Student: The target is an anti-sigma regulatory factor from Actinomycetes: MTPATPPADLFAHPALLYDGDQEYVDGTAPFVREGLAAGHPVAVAVPVRRLGLLRSALGADADHVRWIDMTQAGRNPGRIIPSVLRAFADAHPGRRVRIVGEPIWDGRTSEEYPACVQHEALINAAFGGRDVTILCPYDARALSEGVIADAHATHPVVIRAGRAGVSHAYDPDGVLARYNEALRHPPGAAAVRFDAEFLPAARDFAVDEARERGMGPARLQDLNLVVAELTTNSVVHGGGSGTLRIWAEDDRIVCEVQDEGRLSDPMAGRRPVRPDQIGGRGLFLVHFVSDLVRVHTGRSGTTVRSYLART

The starting design is a 73-residue minibinder: MKEEIQEKLGKADEELRKLLKNKSFSELIEFLEENYDFTIEDLIEQYEIWKEGSKPDQKPYDFLIEFFIEVFR

Here is the predicted structure of the unmutated complex.
Amino acid sequence: MTPATPPADLFAHPALLYDGDQEYVDGTAPFVREGLAAGHPVAVAVPVRRLGLLRSALGADADHVRWIDMTQAGRNPGRIIPSVLRAFADAHPGRRVRIVGEPIWDGRTSEEYPACVQHEALINAAFGGRDVTILCPYDARALSEGVIADAHATHPVVIRAGRAGVSHAYDPDGVLARYNEALRHPPGAAAVRFDAEFLPAARDFAVDEARERGMGPARLQDLNLVVAELTTNSVVHGGGSGTLRIWAEDDRIVCEVQDEGRLSDPMAGRRPVRPDQIGGRGLFLVHFVSDLVRVHTGRSGTTVRSYLART
Amino acid sequence: MKEEIQEKLGKADEELRKLLKNKSFSELIEFLEENYDFTIEDLIEQYEIWKEGSKPDQKPYDFLIEFFIEVFR
């Protein structure tokens, strides 16, 4: 006999594969309107062009939606779960919440994409047992076949042309492993070794190198914070020492810390911080101030790489 | 009372900086959360405001010292 009541897993994470503006509206607007009519809190966190499109389609109903520009709030995919998705859901305890979340658009670079797809793979772990539905649009016209295949691997349900189907390719753990890519640094990276005694000097080294490469004053504060957290993490949790590297890529300064430790928790730094929590704030802060964070971890060590726009 | 506290903190400021120079920003935030009714989100919000007006020779540690002084007011 089946149970009289279904399991209490109320979390749903469907992907919406859309082709053009009309399919986007047809797939997202009813989801929003149904939520508003049912008294559910609704947020829409999508790229700015899609915000405009959906806001216009909703008319007066738009006044009841929380609108978030994902190109800003989710520039670093590693902050999306704690600072966008969980922040909205946790502000409405005991209520069913609906979110439209589009963290992957055709402007994502190959450098950014691994962090984006890992974010999608981690959402189910972040929301297990929560009464939340996150509808994730994917532009089937503009996004590559590989990105669309990954959408099938990170979403248990896929919606195309108004029809929902179970994804037989669903494998979020496989996605996490596949995108745990080794991170190679350029030959011209400035580098120092550090240990506990070198921590202040490591921060000064990074700031000096970034300033020389044109980083602005406010961003130098962010870099100082990133270096402090990452190098302290290596000293405390990563075997007591590590290597700090600084270089420039395009419009960004890249800060990388490598040590011999392991980062075993794929959600590290991606959870809301509770006031009574012991530890766990360092990577959260790094994700918060960075424009992108990339991580590789394995038996040979851990590399955490932060990307910061110069201004 | 506030003036007395500020004088003690100012006089101890150099020693406090020496004692805490190896601690990360998050470890100092954790201390504040344990001993006062603040959240990391509140502190980050204040940090974001502070950094836009910070001087080139200031560091995130200076934000925390300024915040400590305000807490003891």

How does it sit?

Tutor: All structures and outcomes here are computed, with no experimental confirmation. Residues numbered above 73 belong to the target, and the others we discuss belong to the binder. The binder's S24, F25 and S26 hydrogen-bond to E229, while E30 and E33 form salt bridges with R281. I40 and I44 cover a hydrophobic patch around F284, and Y47, K51 and P60 gather around Q221.

Student: Consider Q6E/N22Y/E27D. Q6 has no steady target contact, N22 grazes A196, L199 and P200, and E27 grazes T232. Does this raise, lower or preserve binding?

Tutor: It raises predicted binding, making this the best design so far. Y22 rests against E197 and P200, and K23 gains a backbone hydrogen bond to R203. E6 and D27 add no contacts, so the aromatic ring is the likeliest contributor, though it isn't tested alone.

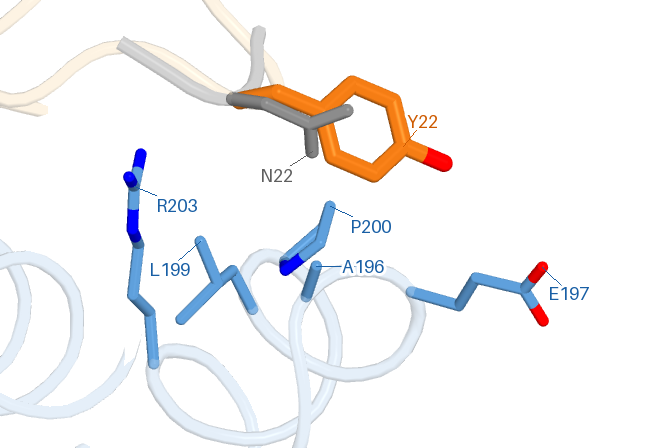
N22Y beside target A196, E197, L199, P200 and R203, with the old side chain gray, the new one orange and target residues blue. Here and below, any dashes link polar atoms that lie close in one sampled model; a bond that most other predictions lack is treated as absent in the text.

Student: What is the expected outcome of adding Y22Q/I40M? Y22 has those new contacts, and I40 lies against V273, R281, F284 and L285.

Tutor: Probably diminished binding, so it is dropped. M40 keeps the same partners, but Q22 has no steady contact, and the backbone bonds from K21 and K23 to R203 disappear. The ring may help seat that stretch.

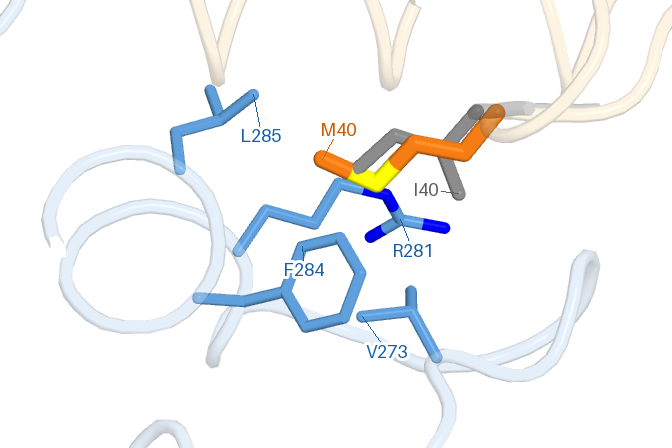
I40M among target V273, R281, F284 and L285.

Student: Any binding benefit from E30R/K51E? E30 pairs with R281 and bonds to G279's backbone, while K51 pairs with D222 and touches A218 and Q221.

Tutor: None. It's a large predicted liability, with no reliable pose. Both reversals would put like charges where salt bridges were, and either could be responsible.

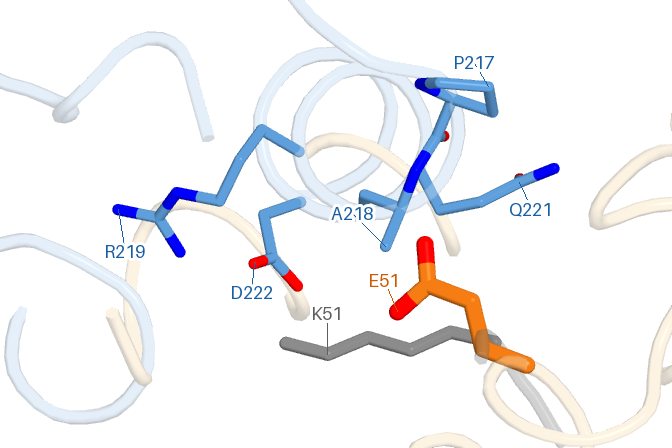
K51E laid onto the earlier pose, near target A218, R219, Q221 and D222.

Student: Consider K21M/I40M/P56T. K21's backbone bonds to R203, I40 covers the hydrophobic patch, and P56, in a loop, skims R211. Does binding rise, fall or hold?

Tutor: It is predicted to fall sharply, and the binder's placement becomes uncertain. The old contacts don't explain which mutation matters.

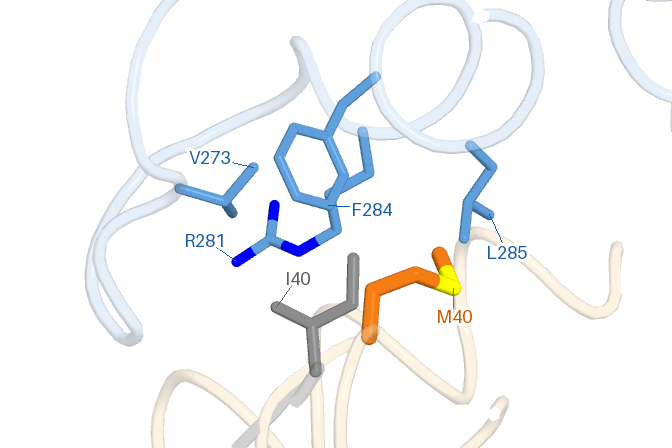
I40M laid onto the earlier pose, with target V273, R281, F284 and L285.

Student: What should we expect from K23M/E30D? Loop residue K23 bonds to R203 through its backbone, and E30, in helix 3, engages G279 and R281.

Tutor: Probably improved binding, and both mutations carry forward. M23 keeps the backbone bond, and D30 keeps the salt bridge while releasing G279. Elsewhere, F25 gains L285 and P60 gains V207, though I40 loses F284. A shorter acid seems sufficient for R281, but the credit can't be divided.

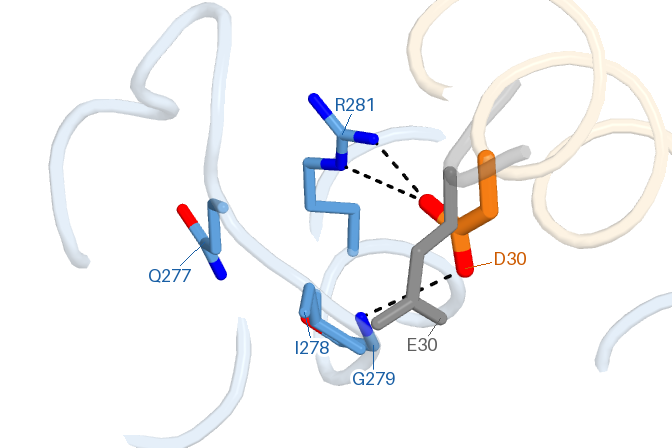
E30D near target Q277, I278, G279 and R281.

Student: Any benefit from E48D/K51E/K55A? E48 only brushes F288, K55 brushes P217, and K51 pairs with D222.

Tutor: None. Predicted binding is far weaker, with no dependable pose. This second setback involving K51E suggests that D222 disfavors a neighboring acid, though other mutations accompany it both times.

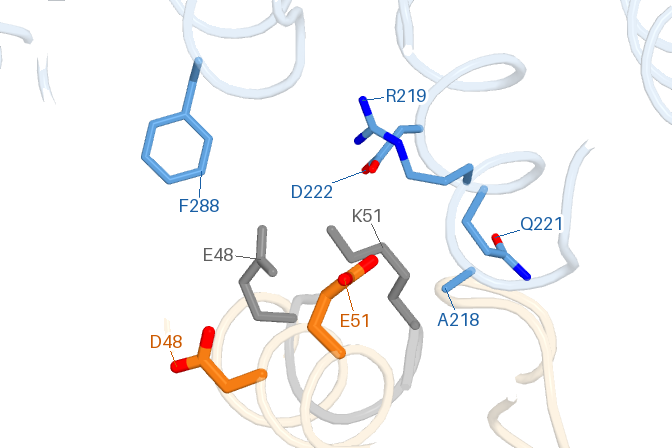
K51E and E48D laid onto the earlier pose, near target R219, Q221, D222 and F288.

Student: Consider Y22N/P60A. Y22 contacts E197, P200 and R203, while P60, in helix 5, nestles against V207, L220, Q221 and N224. Which way does binding go?

Tutor: Steeply down in the prediction, leaving no trustworthy placement. Both side chains shrink, which plausibly removes packing at two separate sites.

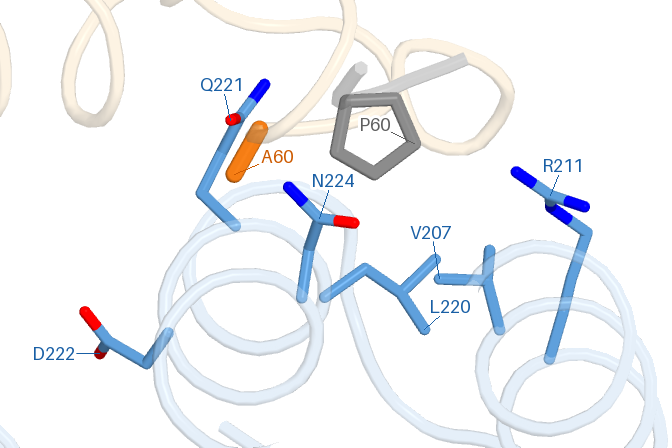
P60A laid onto the earlier pose, among target V207, L220, Q221 and N224.

Student: What is the expected outcome of P60L/F63S? P60 occupies that same niche, and F63 hardly reaches Q221.

Tutor: Probably much diminished binding, again without a reliable pose. Leucine may be too long for the niche, or losing phenylalanine may loosen the binder's own core.

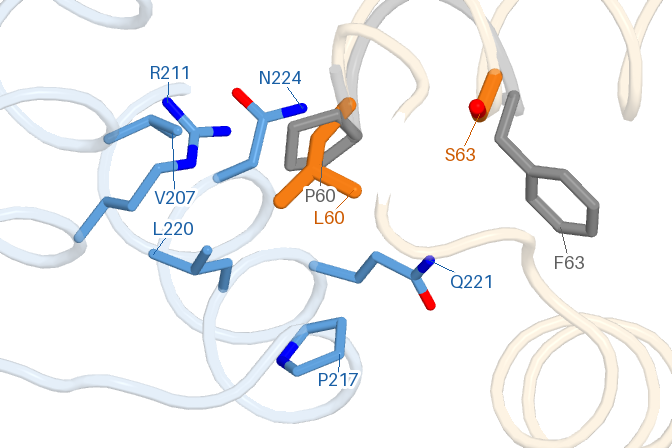
P60L and F63S near target V207, L220, Q221 and N224.

Student: Any benefit from S26V/E33L? S26 bonds to E229 through both backbone and hydroxyl, and E33 pairs with R281.

Tutor: None, and the predicted loss is large. V26 and L33 still touch those partners, but the hydrogen bonds and salt bridge are gone. Nonpolar contact is probably a poor substitute beside charged groups.

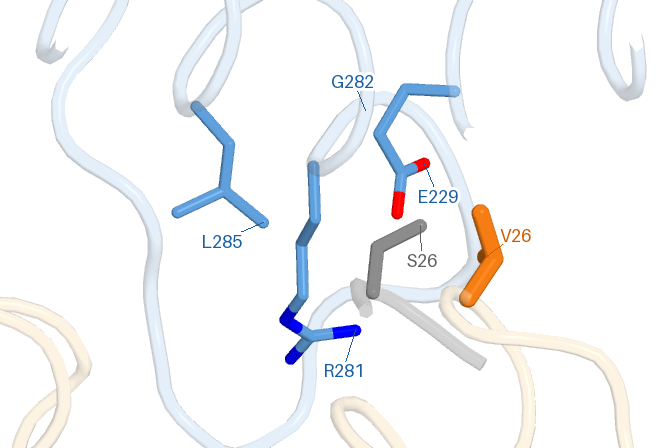
S26V beside target E229, R281, G282 and L285.

Student: Consider F25L/S54A. F25 lies against L225 and L285 and bonds to E229, while loop residue S54 touches P217 and bonds to Q221. Is binding raised, lowered or preserved?

Tutor: Greatly lowered, as modelled, and the pose shifts. L25 keeps its backbone bond to E229 but leaves both target leucines, and A54 scarcely meets Q221. The phenyl ring may help fix the binder's orientation, although two mutations are involved.

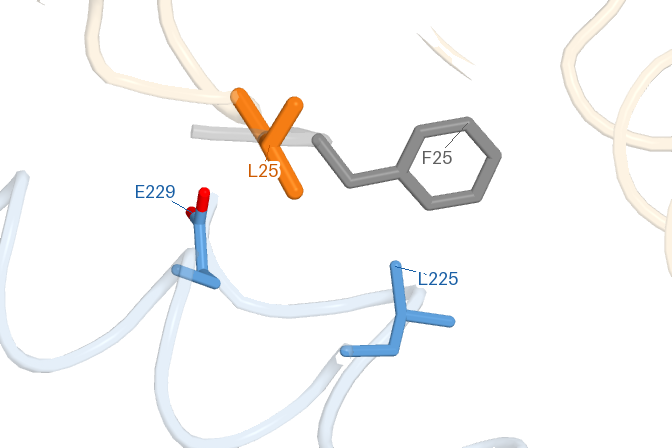
F25L with target L225 and E229, the old binder laid onto the new pose.

Student: What should we expect from S26K/D30N/E33T? S26 bonds to E229, and both acids pair with R281.

Tutor: Probably far weaker binding, with no convincing pose. R281 loses both acidic partners, and lysine may be too bulky for serine's place, despite complementing E229's charge.

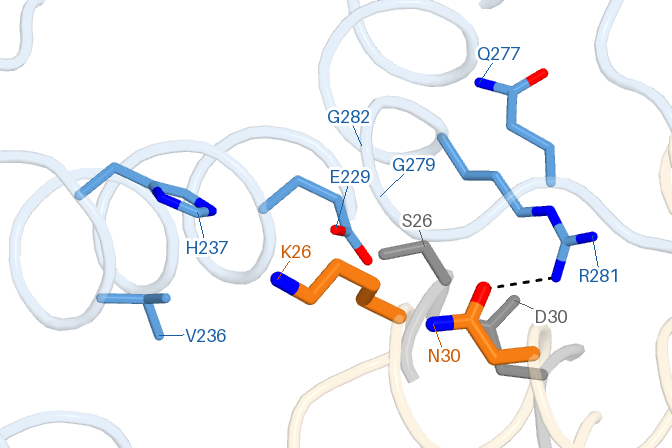
S26K and D30N near target E229, G279, R281 and G282.

Student: Any benefit from S24K/E33D? Loop residue S24 touches A228 and bonds to E229, and E33 pairs with R281.

Tutor: None. It's a predicted liability, even though K24 forms a salt bridge with E229 and D33 keeps one with R281. P60 loses V207 and L220, and S54 loses P217, so accommodating these side chains may cost packing elsewhere.

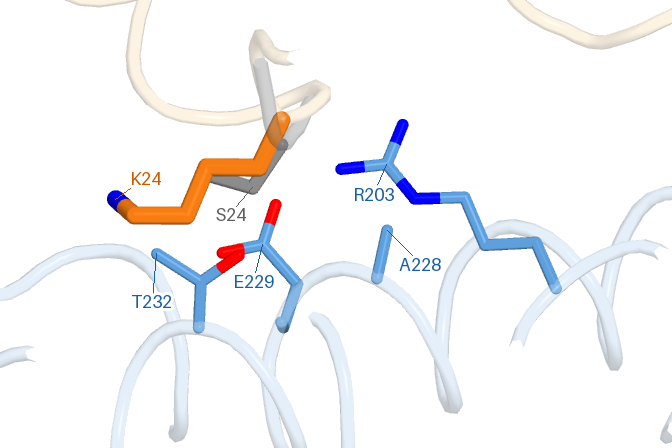
S24K beside target R203, A228, E229 and T232.

Student: Consider S54L/P60V. S54 touches P217 and bonds to Q221, and P60 sits among V207, L220, Q221 and N224. Does binding rise, fall or hold?

Tutor: It rises greatly in the prediction, giving the new best design so far. L54 and V60 both press against Q221, and V60 adds a backbone hydrogen bond to it. Unlike proline, valine has a backbone NH to donate. So do alanine and leucine, whose variants fare badly, so valine's compact branched shape or the accompanying L54 probably matters too.

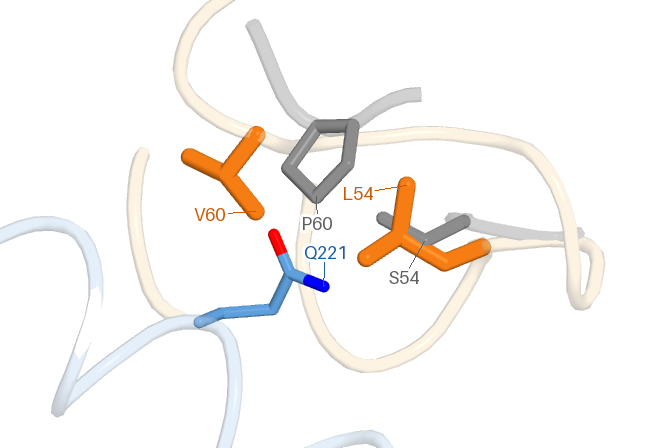
P60V and S54L around target Q221, the old binder laid onto the new pose.

Student: What is the expected outcome of adding E33M/Y61K? E33 pairs with R281, and Y61, in helix 5, leans on R203.

Tutor: Probably much diminished binding. M33 touches R281 without a salt bridge, and K61 brings a positive charge near R203. Both arginines seem to get less suitable partners.

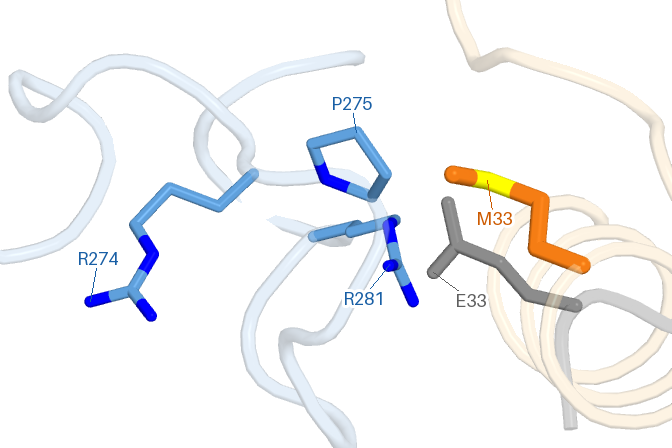
E33M near target R274, P275 and R281.

Student: Any benefit from Y22I/Y47M? Y22 rests on E197 and P200. Y47, in helix 4, touches L225 and V289 and bonds to D222's side chain and the backbone of Q221 and D222.

Tutor: None. It's a major predicted liability, and the pose is unresolved. Methionine cannot reproduce the hydroxyl's bonds, and isoleucine lacks a flat ring, so either loss could contribute.

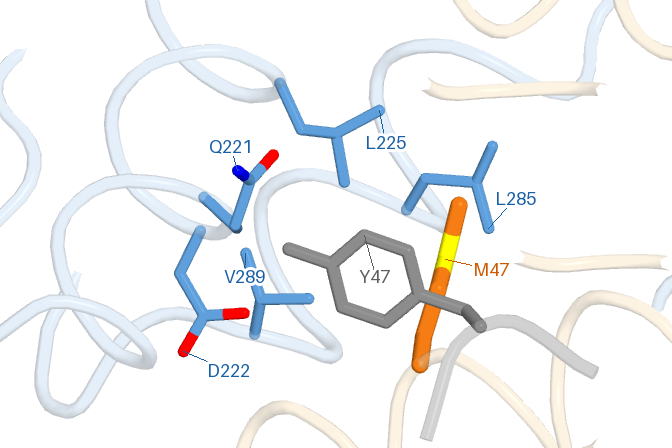
Y47M among target Q221, D222, L225, L285 and V289.

Student: Which design is best overall?

Tutor: The one carrying Q6E/N22Y/K23M/E27D/E30D/S54L/P60V, with a confidently modelled interface and far better predicted binding than the start: MKEEIEEKLGKADEELRKLLKYMSFSDLIDFLEENYDFTIEDLIEQYEIWKEGLKPDQKVYDFLIEFFIEVFR

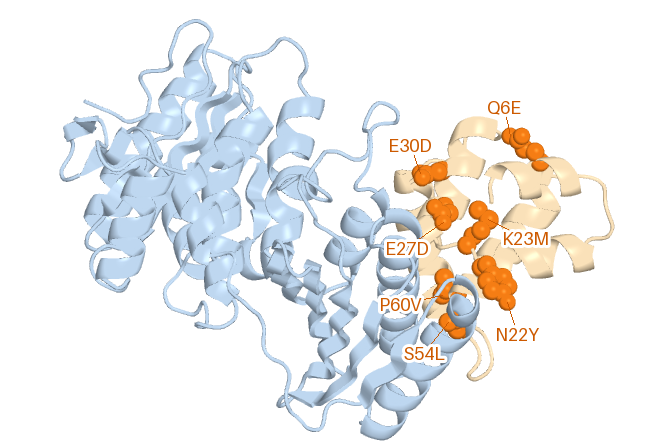
The final complex, with the target pale blue, the binder pale orange and side chains that differ from the start as orange spheres.

Student: So what does this target want from a binder?

Tutor: The predictions favor small polar residues at 24 and 26 for E229, acids at 30 and 33 for R281, and lysine at 51 for D222. They favor aromatic rings at 22 against P200, at 25 against L225 and at 61 against R203, plus a hydrogen-bonding tyrosine at 47. Isoleucines at 40 and 44 cover the hydrophobic patch, and leucine at 54 together with valine at 60 suits Q221.

They disfavor reversing or neutralizing those charges, removing the rings, and replacing the serines beside E229 with bulkier residues. Because every variant combines mutations, each single-position preference remains an inference.